# A nanobody against RNA 2'-phosphotransferase

The target is RNA 2'-phosphotransferase from Aeromonas veronii, possibly a single domain of it.

Target sequence: MPPIALYHSTSPELARIILKDGLLPMGRQYVHLSIDIDTAIQVGRRKSNKPVLLQIETDGAMKNGTIFYRGNDIVWLANHISSEFIASHVQE

Starting nanobody: EVQLVESGGGLVQAGGSLGLSCSASGLTSRILEMGWYRQAPGKQREFVARILSGGETYYADTVKGRFTISRDNAKNTVYLQMNSLKPEDTAVYYCSSLPLALPRYWGQGTLVTVSS

The two are predicted to dock like this:
Amino acid sequence: MPPIALYHSTSPELARIILKDGLLPMGRQYVHLSIDIDTAIQVGRRKSNKPVLLQIETDGAMKNGTIFYRGNDIVWLANHISSEFIASHVQE
Amino acid sequence: EVQLVESGGGLVQAGGSLGLSCSASGLTSRILEMGWYRQAPGKQREFVARILSGGETYYADTVKGRFTISRDNAKNTVYLQMNSLKPEDTAVYYCSSLPLALPRYWGQGTLVTVSS
Repeated sequence: MPPIALYHSTSPELARIILKDGLLPMGRQYVHLSIDIDTAIQVGRRKSNKPVLLQIETDGAMKNGTIFYRGNDIVWLANHISSEFIASHVQE
Repeated sequence: EVQLVESGGGLVQAGGSLGLSCSASGLTSRILEMGWYRQAPGKQREFVARILSGGETYYADTVKGRFTISRDNAKNTVYLQMNSLKPEDTAVYYCSSLPLALPRYWGQGTLVTVSS
């Protein structure tokens, strides 16, 4: 069973798209999600100077049909996540 | 202890307007989202509107153009302005708050009845 929250960090432009359209694999088999905030932020900083943290509400997503898979100790995978269950935290 | 308290519900005639508010207290984490859901008798709870910490708003198609969600960050209060009300808007309206790294919280609901 996944944690109550999982995280994704990305550029502000991609975050805006995800908050509108949902989080999709985009040519990969699965979406990759971090188990904690610090890990997600660190990964995001490698790709953007000002990453946006996204929080996934896993209980709501599962009830809406999202399937979560455990990838390893710190990463979970999902097929897709509706934007309804994705919220953002923008520093500053 | 986290509490969400809705107010503003009542009886209104079709075509009328009504404003709802919801105050959050006891939250120990940053709020990422506040929102409104509704449940008509015998139906599943459905999404109505949400506002994110950055100010972005999202609406269900059935209310878009008629309902407006807004927030007062200083008071941890969210508002739902409902215009051009229809009988099918009759429901118990629930406030929702999603904090960072915590479960979603729900209010106890406020009844809105729209008469034809």

The site spans the target's strand residues around Gln55 and Glu57, helical residues including Leu19 and Ile37, and loop residues Ile4 and Ser83 through Glu92. Numbering is sequential along each chain, rather than following an antibody scheme.

All structures and outcomes here come from comparing computed models, and none is measured. Each variant edits the running best, initially the starting nanobody, and is compared with it.

## The three binding loops

What do Leu32→Ala in CDR1, Tyr58→Glu in CDR2 and Leu98→Pro in CDR3 do together?

Prediction: Binding is much weaker, and the edits are dropped. Leu32 originally rests against target Gln55, Ala87 and His89, Tyr58 covers target Leu19, and Leu98 grazes target Gln55 and Ala87. The variant has no reliable modelled position. Lost nonpolar surface or a constrained backbone could be responsible.

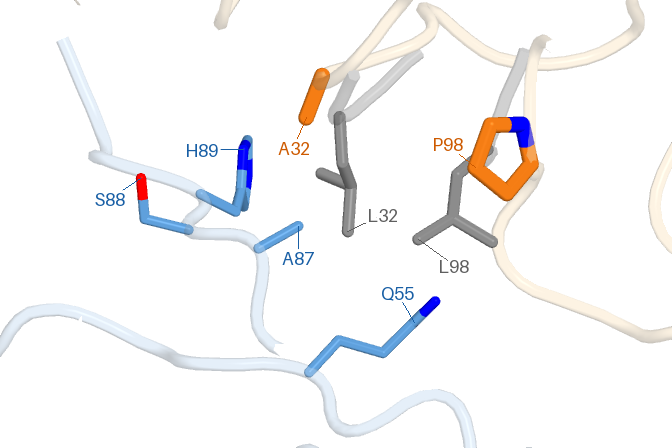
Leu32→Ala and Leu98→Pro, overlaid on the earlier pose near target Gln55, Ala87 and His89, with old side chains gray, new ones orange and target residues blue. Each close-up shows one of several predicted models, with close polar atoms joined by dashes; some don't hold up in repeat predictions, and the text doesn't count them.

How does the binder fare with Arg30→Leu in CDR1, plus Leu100→Phe and Pro103→Ala in CDR3?

Prediction: Binding is greatly reduced, so the running best stands. The original side chains meet target His89, Ile37 and Ile4, respectively. No dependable complex emerges, leaving the individual effects unknown.

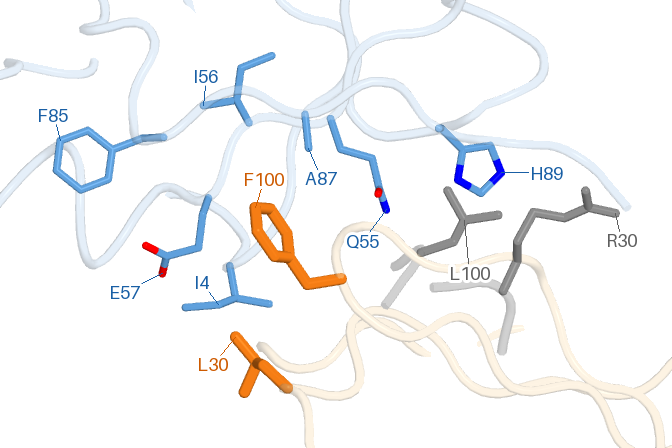
Leu100→Phe and Arg30→Leu with target residues including Ile4, Gln55 and His89.

What follows from Glu56→Leu in CDR2 and Leu98→Ile in CDR3?

Prediction: The pair binds far more weakly and is set aside. Glu56 has no consistent target partner, and Leu98 only brushes target Gln55 and Ala87. The variant cannot be placed with confidence, which these sparse contacts do not explain.

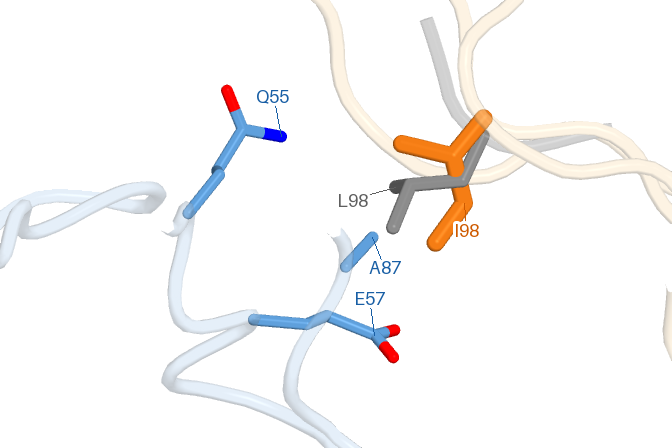
Leu98→Ile, overlaid on the earlier pose beside target Gln55, Glu57 and Ala87.

What happens with larger aromatic side chains, Leu32→Phe and Tyr58→Trp?

Prediction: Binding drops sharply, and neither edit is kept. Leucine's fit against target Gln55, Ala87 and His89, or tyrosine's against target Leu19, may not accommodate these rings. The docking is too uncertain to tell.

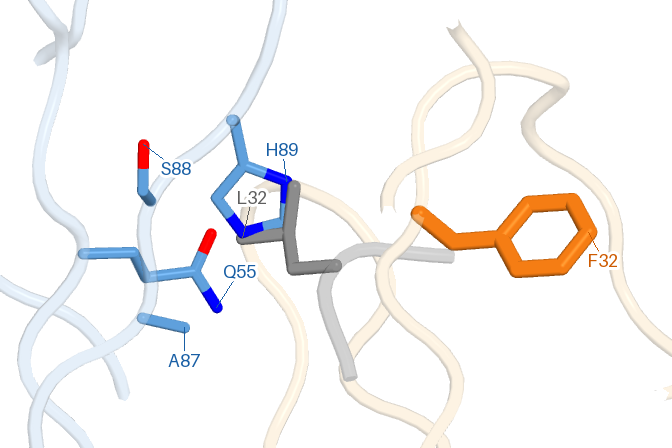
Leu32→Phe beside target Gln55, Ala87, Ser88 and His89.

## CDR3 and the surrounding contacts

What is the effect of Ala101→Gly and Pro103→Gly in CDR3?

Prediction: Binding is improved, and this becomes the running best. Gly101 keeps alanine's backbone hydrogen bond to target Gln55. Gly103 only skims target Ile4, where proline sat snugly, but the binder's Leu102 gains a backbone hydrogen bond to that same glutamine. Glycine allows backbone angles that other residues disfavor, so the pair may let the loop settle around Gln55.

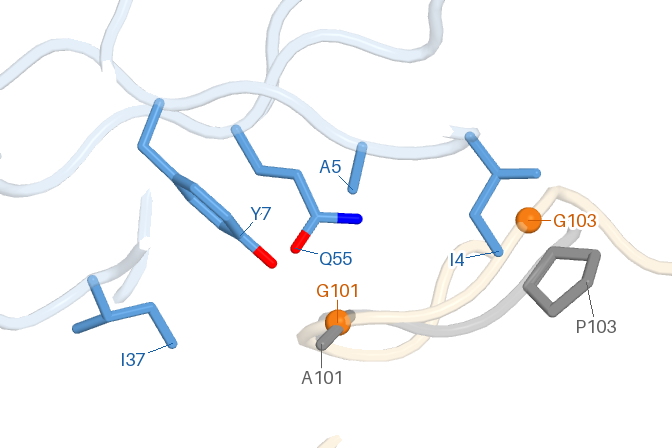
Ala101→Gly and Pro103→Gly with target Ile4, Tyr7, Ile37 and Gln55.

How do Tyr58→Glu in CDR2 and Arg104→Val in CDR3 affect binding?

Prediction: It is much weaker, and the running best is retained. Tyr58 lies against target Leu19, while Arg104 forms a salt bridge with target Glu57. No trustworthy arrangement is found. Glutamate is a poor partner for leucine and valine cannot pair with a charge, so either edit could contribute.

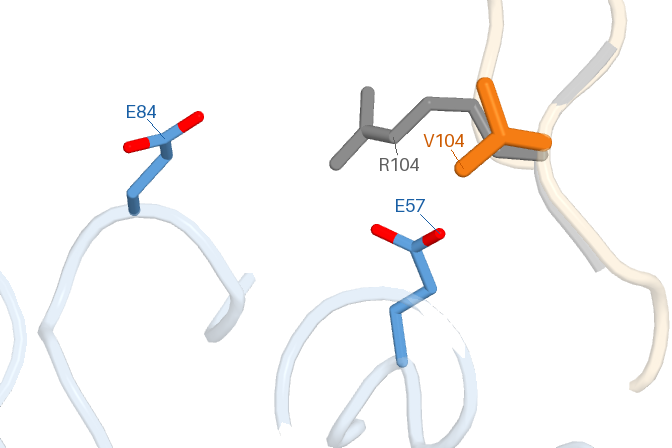
Arg104→Val, overlaid on the earlier pose near target Glu57 and Glu84.

What comes of Leu32→Ala in CDR1 with Gly103→His in CDR3?

Prediction: A large loss of binding rules out this pair. Ala32 merely grazes target Ala87 and Ser88, giving up leucine's close fit, and His103 touches target Ile4 as lightly as glycine does. The binder's Ser53 gains a hydrogen bond to the backbone of target Val90, but its Tyr37 and Leu102 lose theirs to target Glu84 and Gln55. The interface appears to loosen beyond the edited positions.

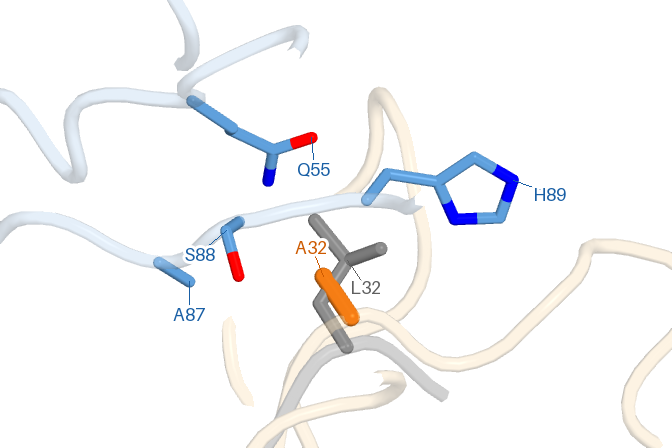
Leu32→Ala with target Gln55, Ala87, Ser88 and His89.

What do the neighboring CDR3 edits Gly101→Phe and Leu102→Val produce?

Prediction: Binding is strongly reduced, and both are discarded. Both original residues hydrogen-bond to target Gln55 through their backbones. The variant's placement is unresolved, but a bulky ring or valine's branching near the backbone might disturb that geometry.

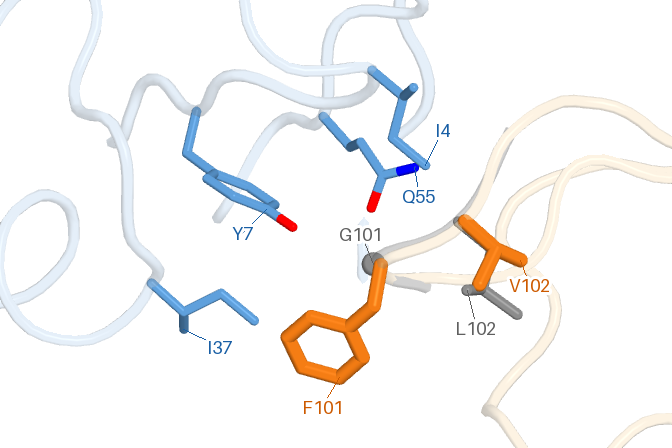
Gly101→Phe and Leu102→Val, overlaid on the earlier pose near target Ile4, Tyr7, Ile37 and Gln55.

Where do Arg50→Glu in CDR2 and Pro99→Thr in CDR3 lead?

Prediction: They give far weaker binding and are not adopted. Arg50 hydrogen-bonds to the backbone of target Ser83 and Ile86 and lies against target Glu84, while Pro99's backbone bonds to target Gln55. No convincing complex forms in the model. Plausibly, glutamate cannot replace arginine as a hydrogen-bond donor and is repelled by Glu84.

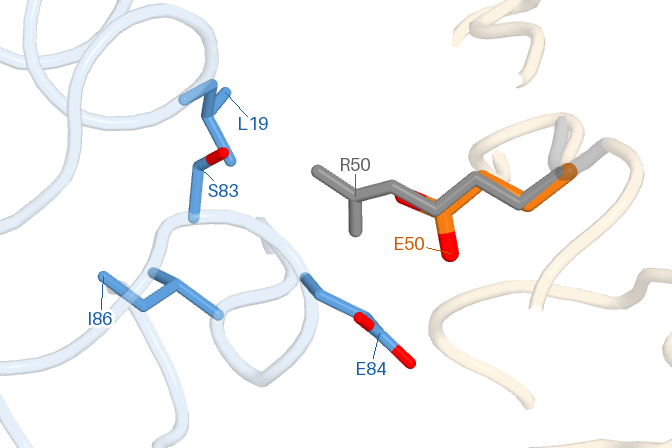
Arg50→Glu, overlaid on the earlier pose beside target Leu19, Ser83, Glu84 and Ile86.

How does Glu33→Ala in CDR1 combine with Leu102→Val in CDR3?

Prediction: Binding falls steeply, leaving the running best in place. Glu33 sits at the fringe of target Glu84, Ile86 and Ala87, and Leu102's backbone bonds to target Gln55. The new contacts cannot be read reliably. Valine at 102 again accompanies a loss, though it is never tested alone.

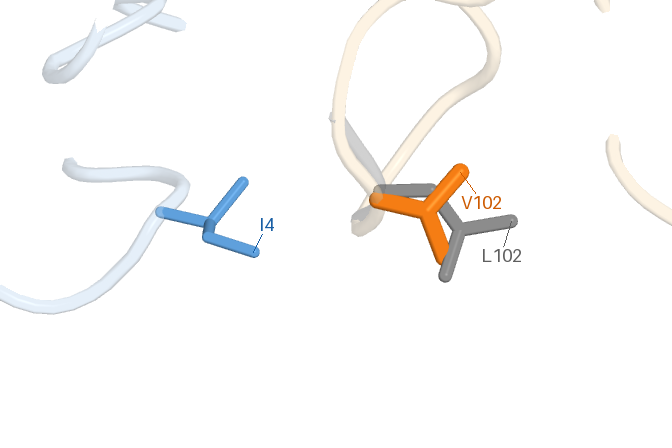
Leu102→Val near target Ile4.

What results from Pro99→Arg, Gly103→Leu and Arg104→Asp, all in CDR3?

Prediction: This variant is a much weaker binder and is dropped. The original residues supply a backbone hydrogen bond to target Gln55, a light touch on target Ile4 and the salt bridge to target Glu57. With no secure placement, the cause is uncertain, although aspartate would face a like charge.

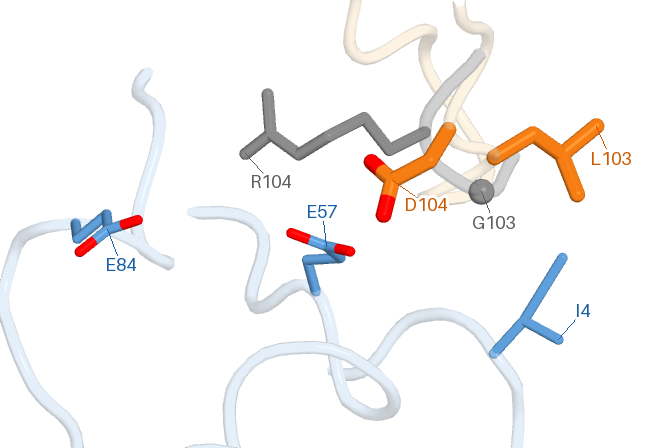
Arg104→Asp and Gly103→Leu, overlaid on the earlier pose near target Ile4, Glu57 and Glu84.

What happens with Arg30→Ser in CDR1 and Gly103→Pro in CDR3?

Prediction: Binding is greatly reduced, and the pair is not kept. Ser30 scarcely reaches target His89, which arginine both leans on and hydrogen-bonds to. Pro103 regains close contact with target Ile4, yet the binder's Leu102 loses its backbone bond to target Gln55, suggesting that proline restricts the loop. The binder's Tyr37 also loses its hydrogen bond to target Glu84, and its Leu98 leaves target Glu57.

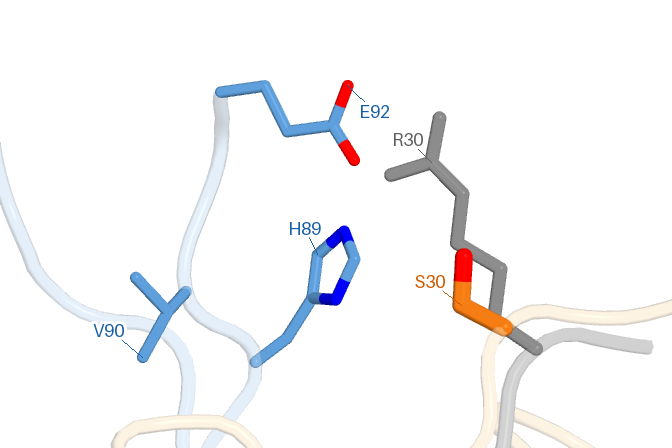
Arg30→Ser with target His89, Val90 and Glu92.

How do Leu100→Asn and Gly101→Tyr play out in CDR3?

Prediction: Binding is far weaker, so neither carries forward. Position 100 shifts from target Ile37 to His89, while Tyr101 contacts both and keeps the backbone bond to target Gln55. Elsewhere, the binder's Tyr58 meets target Lys20 and its Arg104 hydrogen-bonds to the backbone of target Glu84, but its Leu52 leaves target Ala87. These contacts do not readily explain so large a loss.

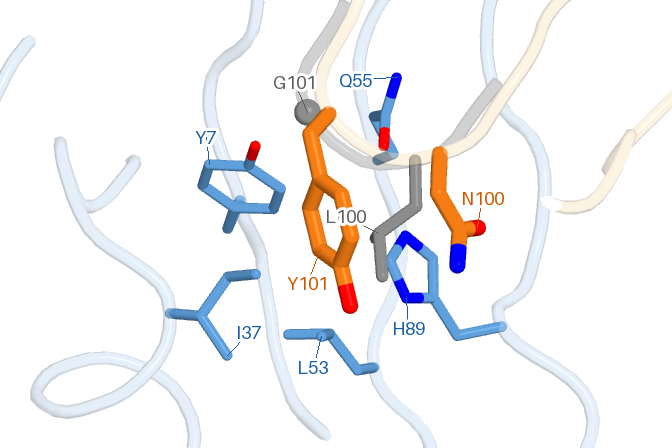
Gly101→Tyr and Leu100→Asn with target Tyr7, Ile37, Gln55 and His89.

What is the outcome of Arg30→Lys in CDR1 and Gly101→Leu in CDR3?

Prediction: Binding weakens greatly, and the running best holds. Arg30 hydrogen-bonds to target His89, and Gly101's backbone to target Gln55. The variant finds no well-defined position. Lysine preserves the charge while leucine adds bulk, which casts some suspicion on position 101.

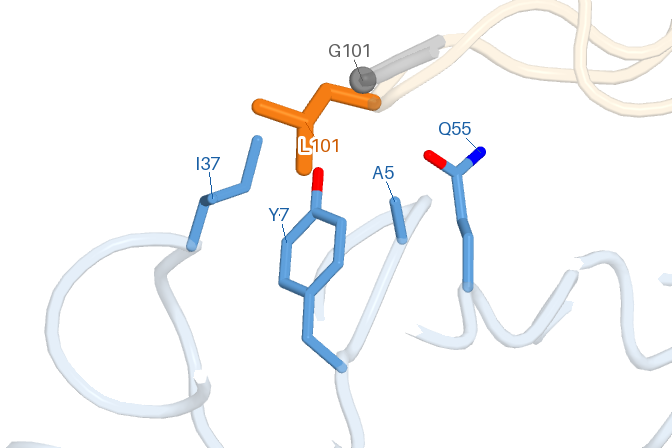
Gly101→Leu from the variant with Lys30, overlaid on the earlier pose near target Tyr7, Ile37 and Gln55.

## CDR2 and its neighbors

What do Arg50→Ser and Gly54→Met in CDR2 do alongside Gly101→Leu in CDR3?

Prediction: Binding is much reduced, and all three are discarded. Serine may be too short for Arg50's hydrogen bonds to the backbone of target Ser83 and Ile86. The larger residues replace glycines that brush target Val90 and bond to target Gln55, respectively. The modelled complex is too doubtful to separate these effects.

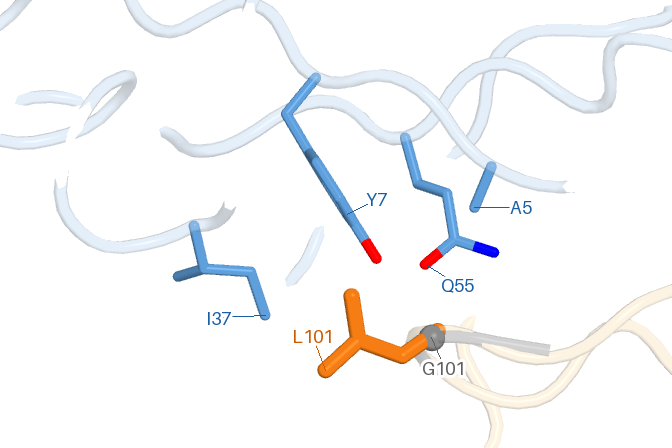
Gly101→Leu from the variant with Ser50 and Met54, overlaid on the earlier pose near target Ala5, Tyr7, Ile37 and Gln55.

How does the binder respond to Glu33→Gln in CDR1, Leu52→Gln in CDR2 and Leu98→Ile in CDR3?

Prediction: Binding is stronger, and all three join the running best. Where glutamate makes only glancing contact, Gln33 hydrogen-bonds to the backbone of target Ile86 and rests against target Ala87. Gln52 keeps leucine's contact with target Leu19 and trades contact with Ala87 for hydrogen bonds to the backbone of target Ile86 and Ser88. Position 98 moves from target Glu57 to Ala87.

The binder's Arg50 exchanges its bonds to the target backbone for one to Ser83, and its Tyr37 replaces Phe47 against target Glu84. Its Leu32 adds contact with target Ser88. Glutamine's amide can both donate and accept hydrogen bonds, which probably suits this exposed backbone, although no edit is isolated.

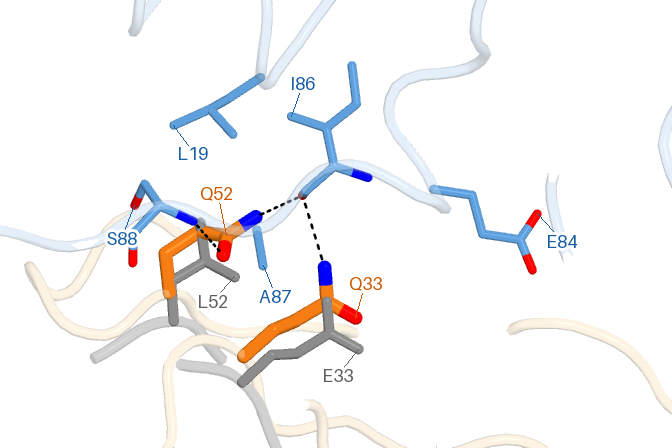
Leu52→Gln and Glu33→Gln with target Leu19, Glu84, Ile86, Ala87 and Ser88.

What is the effect of Arg30→Ser in CDR1 with Glu56→Leu in CDR2?

Prediction: Binding is improved, making this the running best. Ser30 hydrogen-bonds to target His89, which arginine at this stage simply rests against. Leu56 keeps glutamate's contact with target Leu19 and adds target Glu92. The binder's Gly54 gains a backbone-to-backbone hydrogen bond with Glu92, while its Ser53 loses one to the backbone of target Ser88.

Removing a negative charge near Glu92 may help CDR2 approach. Both edits also appear in variants with much weaker predicted binding, so their value seems to depend on the surrounding residues.

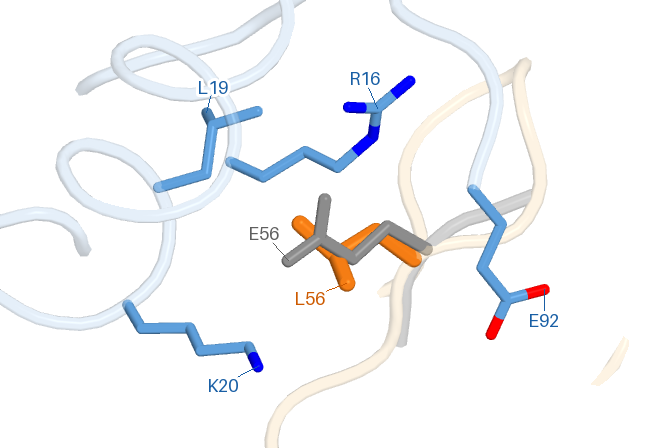
Glu56→Leu with target Arg16, Leu19, Lys20 and Glu92.

## The whole interface

The overall best carries Arg30→Ser, Glu33→Gln, Leu52→Gln, Glu56→Leu, Leu98→Ile, Ala101→Gly and Pro103→Gly. Its predicted binding is far stronger than the starting nanobody's, and its interface is modelled with confidence.

Final nanobody: EVQLVESGGGLVQAGGSLGLSCSASGLTSSILQMGWYRQAPGKQREFVARIQSGGLTYYADTVKGRFTISRDNAKNTVYLQMNSLKPEDTAVYYCSSIPLGLGRYWGQGTLVTVSS

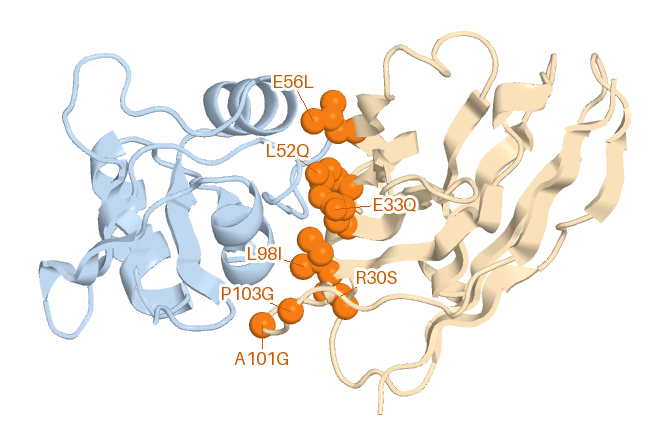
The final complex, with the target pale blue, the binder pale orange and side chains that differ from the start as orange spheres.

At target Gln55, the predictions favor backbone hydrogen bonds from the binder's Pro99, Gly101 and Leu102, with a flexible glycine at 103. Nearby, they favor nonpolar Leu100 against target Ile37 and positive Arg104 opposite target Glu57.

Along the target's Ser83 to Glu92 loop, they favor polar partners: Gln33 and Gln52 for its backbone, Arg50 for Ser83, Tyr37 for Glu84, and Ser30 and Ser53 for His89. The binder's Gly54 bonds to the backbone of target Glu92. Medium-sized nonpolar side chains fill in, with Leu32 and Ile98 against target Ala87 and Leu56 against target Leu19, while Tyr58 rests on target Lys20.

The predictions argue against bulk at binder positions 101 and 103, valine at 102, alanine or phenylalanine at 32, and replacing Pro99, Tyr58 or the arginines at 50 and 104, particularly with acidic residues. Because every variant combines edits, these preferences are inferred from groups of changes.